The target was a type II toxin-antitoxin system RelE/ParE family toxin from Sedimentibacter sp.

Target sequence: MTMKISILRLAKDDLKEIHIHLSGFGEKPSEKFRESFKKFCTNVKDNPPMYGQYKYNPVYRKAVILYDYLIFYQVDEDNNTVKIYRVLHGKRNTENFI

Starting nanobody, numbered sequentially along the chain: QVQLVESGGGLVQAGGSLRLSCVVSGSISGVLTIGWYRQAPGKQRELVAAILSDGTLKYVDSVKGRFTISKDNAKKTVYLQMNSLKPEDTADYFCNLFRASRTITNVWGQGTQVTVSS

All structures and binding outcomes described here were computed predictions, not measurements.

The D54P variant, set against the starting design as the first baseline, was predicted to be a weaker binder. Binder D54, in CDR2, had formed a salt bridge with target K83, hydrogen-bonded to target Y85 and rested against target L8 and Y85. Proline offers neither charge nor side-chain hydrogen bonds, which may be why no reliable bound arrangement emerged. The swap was dropped.

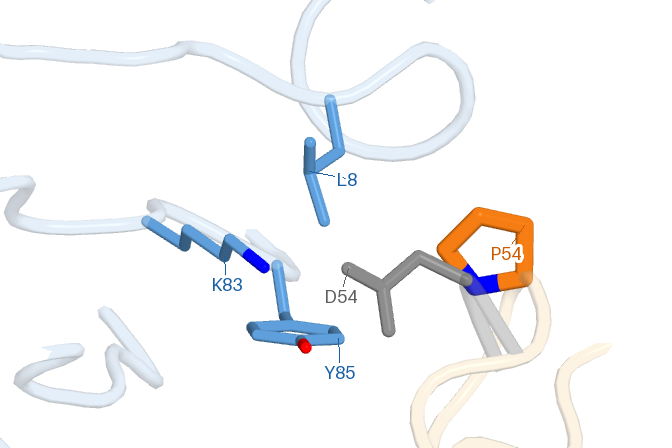
D54P beside target L8, K83 and Y85, with the old side chain gray, the new one orange and target residues blue. Each close-up shows one of several predicted models, with close polar atoms joined by dashes; the text goes by what most predictions agree on, which may be fewer bonds.

With G30Y+N106Q, predicted binding improved. In CDR1, glycine had only grazed target R86, and tyrosine lightly brushed both R86 and L10. In CDR3, position 106 traded a hydrogen bond to the backbone of target Y56 for packing against target F97, perhaps through glutamine's longer reach. Binder F98 also shifted from target Y60 and F72 to Y56. Neither swap could be credited alone, and both entered the baseline.

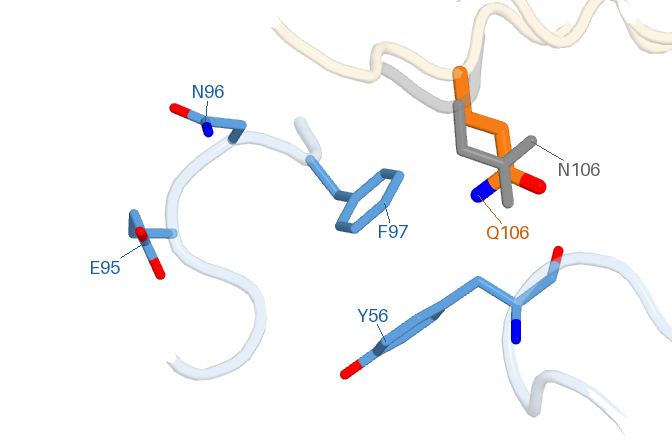
N106Q with target Y56, E95, N96 and F97.

The L52I+A100V+I104T variant was compared with the baseline, and its modelled binding was judged far worse. Binder L52 had lain against target V59, Y60 and Y85, binder I104 against target F72 and L88, and the backbone of binder A100 had bonded to target R86. The variant could not be placed confidently. A polar threonine may have suited the hydrophobic patch poorly, though the other swaps could have contributed.

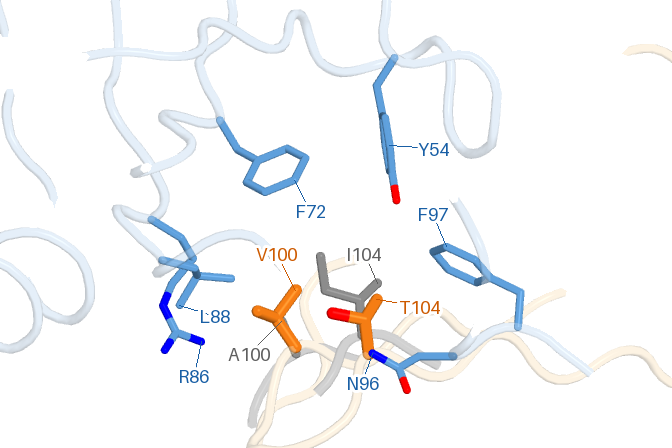
I104T and A100V laid onto the earlier design's pose, near target F72, R86 and L88.

The K58A+A100V variant was a weaker predicted binder than the baseline. Trimming binder K58 reduced its packing on target V59 and Q74 to a faint touch on V59. Binder V100 kept the backbone bond to target R86 and added packing on R86 and L88, but binder I104 lost its own contact with that leucine. New contacts can thus accompany a net loss, and neither swap was kept.

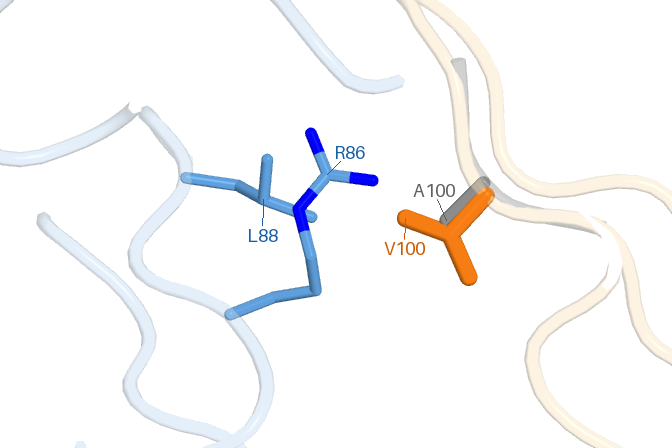
A100V next to target R86 and L88.

With L52W+F98Q, computed binding suffered greatly, and no dependable complex formed. Binder L52 had covered target V59, Y60 and Y85, while binder F98 had sat against target Y54, Y56 and N57. Tryptophan may have crowded the first site, and glutamine removed an aromatic ring from among the tyrosines of the second. The baseline stood.

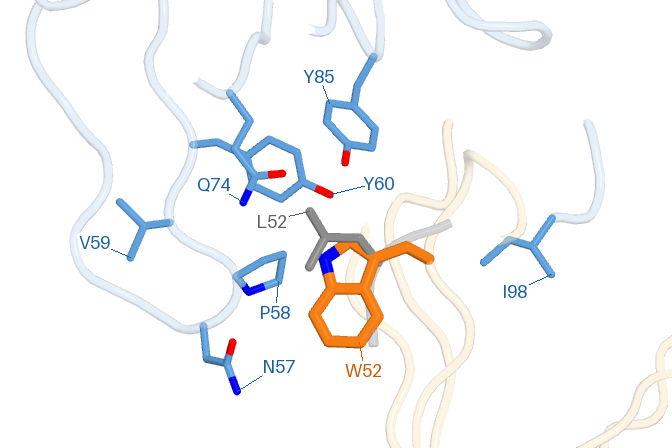
L52W among target residues including V59, Y60, Q74 and Y85.

When D54M+T56E was weighed against the baseline, its predicted binding was far worse. Both original residues had engaged target K83, binder D54 through a salt bridge and binder T56 through a hydrogen bond. The variant had no trustworthy pose, suggesting that an acid at position 56 could not stand in for the original pair.

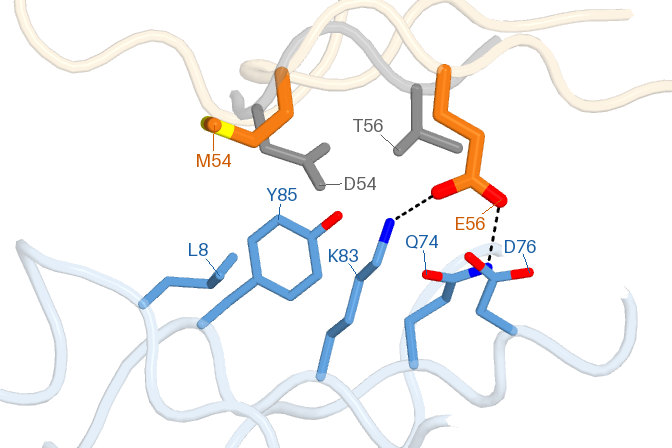
D54M and T56E with target L8, Q74, D76, K83 and Y85.

The S53I+D54E+L57T variant, set against the baseline, was a stronger predicted binder. Binder S53 had scarcely reached target Y60 and Y85, whereas isoleucine packed against Y85. Binder E54 preserved the salt bridge to target K83 and the hydrogen bond to Y85, and binder position 57 made no steady contact before or after. Extra hydrophobic contact beside an intact charge pair was a plausible explanation, although no swap was isolated. All three were carried forward.

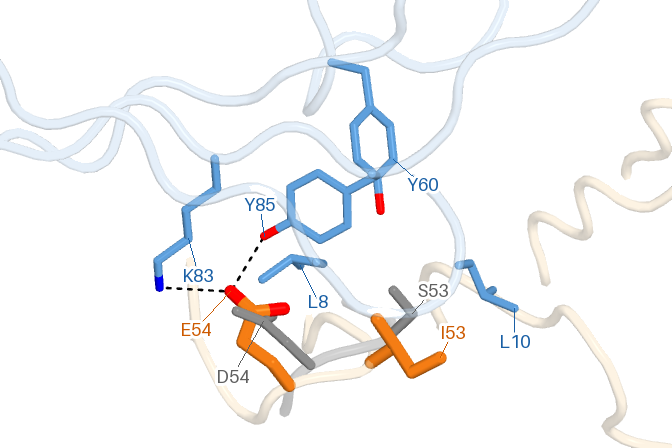
D54E and S53I with target L8, L10, Y60, K83 and Y85.

For Y30S+T33R+L52I, modelled binding fell sharply, leaving no credible pose. Binder Y30 had leaned on target L10, binder T33 had hydrogen-bonded to target Y60, and binder L52 had met target V59, Y60, Q74 and Y85. Arginine may have been too large for the threonine's place. L52I had now appeared in two poor variants, but never alone, so its share remained uncertain.

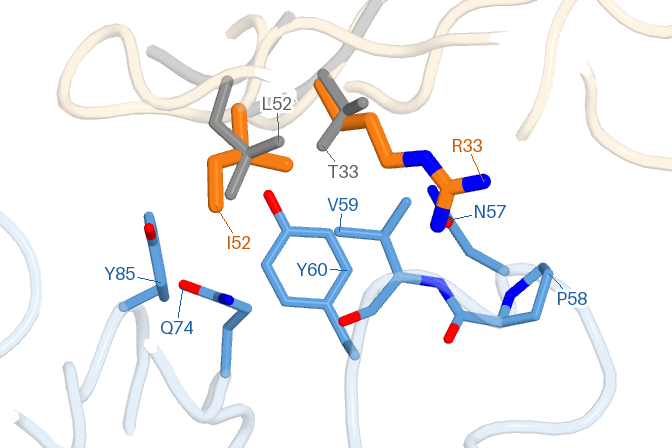
L52I and T33R laid onto the earlier design's pose, near target V59, Y60, Q74 and Y85.

The T33F+S101T+I104V variant was assessed next, and its computed binding was far worse than the baseline's. Phenylalanine removed the hydroxyl with which binder T33 could bond to target Y60. Valine shortened binder I104, which had packed on target F72, L88 and E95 while pairing its backbone with target T94 and N96. Binder S101 had made only glancing contacts. Without a reliable complex, the loss could not be apportioned.

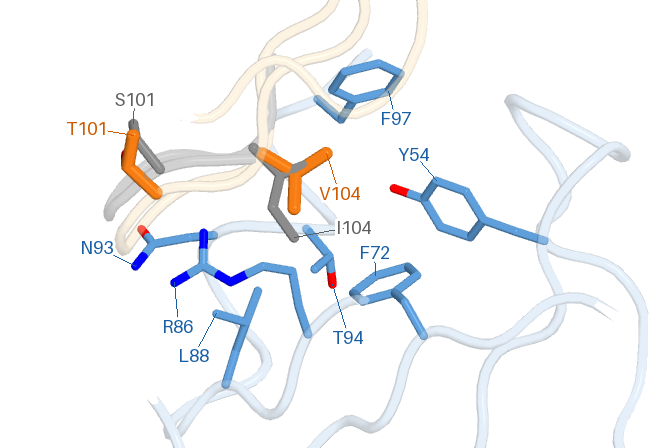
I104V and S101T near target F72, R86, L88, N93 and T94.

The T33Q+T105N variant was predicted to be a much weaker binder than the baseline. Binder Q33 hydrogen-bonded to target N57 as well as Y60, and position 105, previously just brushing target N96, bonded to target Y54. However, the whole pose shifted: binder L52 left target V59 and Q74, and binder Y30 moved from target L10 to R86 and L88. The new bonds apparently did not repay that rearrangement.

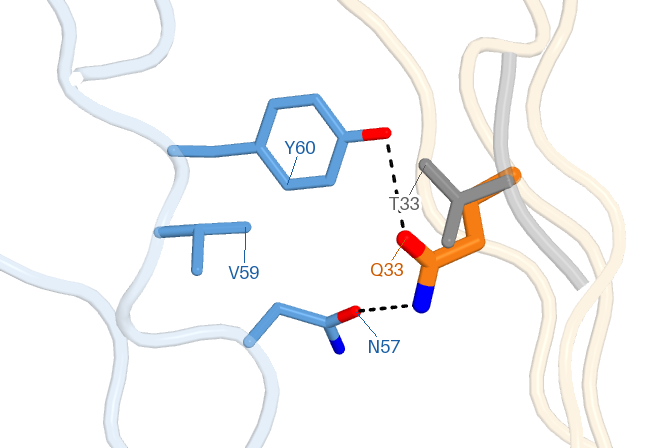
T33Q with target N57, V59 and Y60.

With I53V+A100Y, expected binding suffered badly, and the nanobody found no convincing placement. Valine shortened the side chain that had packed on target Y85. Binder A100 had held its backbone close enough to target R86 for a hydrogen bond, so there may have been little room for tyrosine. Both swaps were discarded.

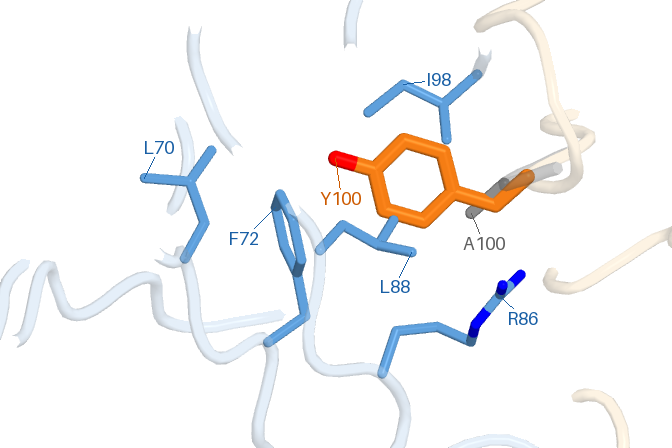
A100Y with target L70, F72, R86, L88 and I98.

The S101G variant was compared with the baseline, and its predicted binding was judged far better. Serine had only skimmed target R86, L88 and N93, whereas glycine made a backbone hydrogen bond to N93. Packing also appeared between binder Y30 and target R86, binder F98 and target F97, and binder I104 and target N93. Glycine's small size and backbone freedom probably let CDR3 settle closer to the target loop. This lone swap earned the credit and joined the baseline.

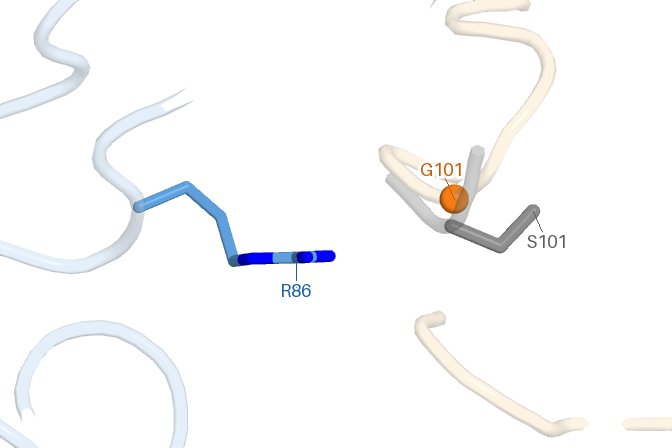
S101G beside target R86.

The E54N+F98Y+T105S variant, set against this baseline, was a far weaker modelled binder, with no secure pose. Asparagine removed the charge that binder E54 had paired with target K83. Tyrosine added a hydroxyl where binder F98 had nestled among target Y54, N57, Y60 and F97, and serine altered binder T105, which had bonded to the backbone of target N96. The lost charge was a likely contributor, consistent with the earlier swaps at position 54.

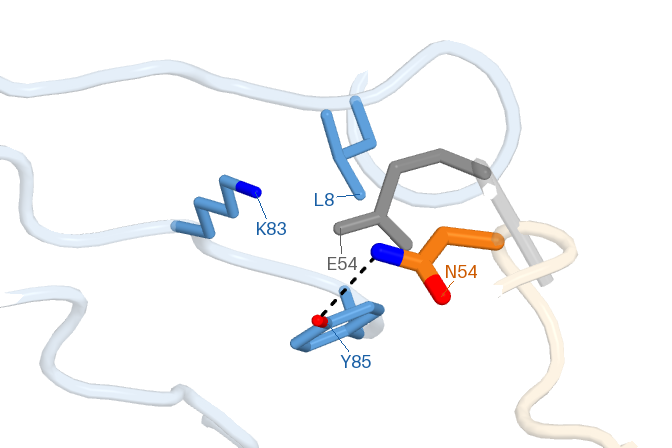
E54N with target L8, K83 and Y85.

In the case of Y30W+F98W+I104L, predicted binding dropped steeply. Binder Y30 had rested on target L10 and R86, binder F98 in its largely aromatic site, and binder I104 against target F72, L88, N93, E95 and F97. Each swap preserved aromatic or aliphatic character, yet no reliable complex resulted, suggesting that size and shape mattered at one or more of these positions.

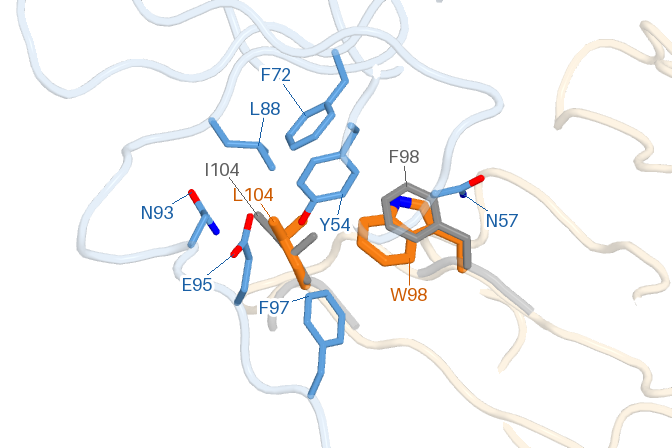
I104L and F98W among target residues including Y54, F72, L88 and F97.

When Q106W was weighed against the baseline, its computed binding was far worse. Tryptophan retained glutamine's contact with target F97 and added target Y56. However, binder F98 lost its packing on target F97, and binder G101 and R102 lost their backbone bonds to target N93 and T94, respectively. The bulky ring seemed to gain its contact by unsettling the rest of CDR3, and glutamine stayed.

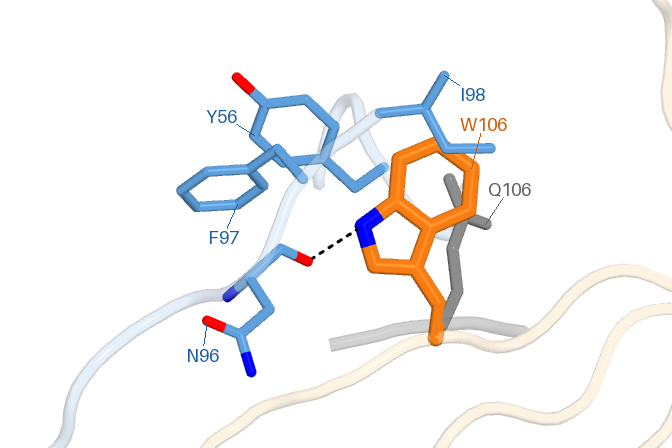
Q106W with target Y56, N96, F97 and I98.

The L52P+G101Y+R102L variant was a far weaker predicted binder than the baseline and could not be positioned reliably. Binder L52 had packed on target V59, Q74 and Y85, while the backbones of binder G101 and R102 had bonded to target N93 and T94. Proline may have distorted CDR2, and tyrosine may have blocked the close approach that glycine allowed.

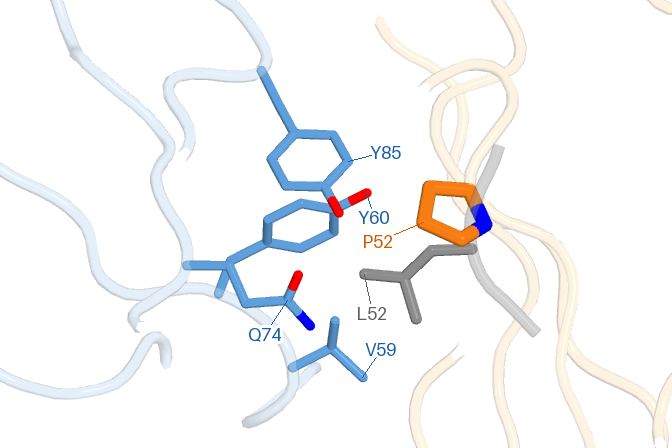
L52P with target V59, Y60, Q74 and Y85.

The best design overall carried G30Y+S53I+D54E+L57T+S101G+N106Q. It was predicted to bind far better than the starting nanobody, with a confidently modelled interface.

Final sequence: QVQLVESGGGLVQAGGSLRLSCVVSGSISYVLTIGWYRQAPGKQRELVAAILIEGTTKYVDSVKGRFTISKDNAKKTVYLQMNSLKPEDTADYFCNLFRAGRTITQVWGQGTQVTVSS

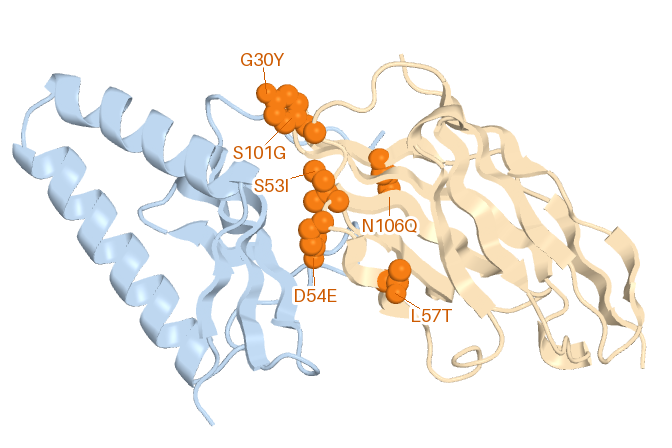
The whole final complex, with the target pale blue, the binder pale orange and side chains that differ from the start as orange spheres.

Against this target, the predictions favored a CDR3 lying close along target N93 to F97, held by hydrogen bonds from binder G101, R102, I104 and T105, mostly through the backbone. Glycine at 101 had the clearest support. Around it, the favored binder kept a small alanine at 100, phenylalanine at 98 among the target's aromatic rings, isoleucine at 104 against target F72 and L88, and glutamine at 106 against target F97.

In CDR2, they favored an acid at 54 and threonine at 56 facing target K83, with leucine at 52 and isoleucine at 53 around target Y85. In CDR1, binder L32 and T33 held target Y60, while binder Y30 covered target L10 and R86. Many of these preferences rested on combined swaps and were therefore less certain.

The predictions argued against removing the charge at binder position 54, replacing binder L52, or adding bulk at binder positions 33, 98, 100, 101 or 106. They also disfavored new local contacts that came at the cost of existing packing and backbone bonds.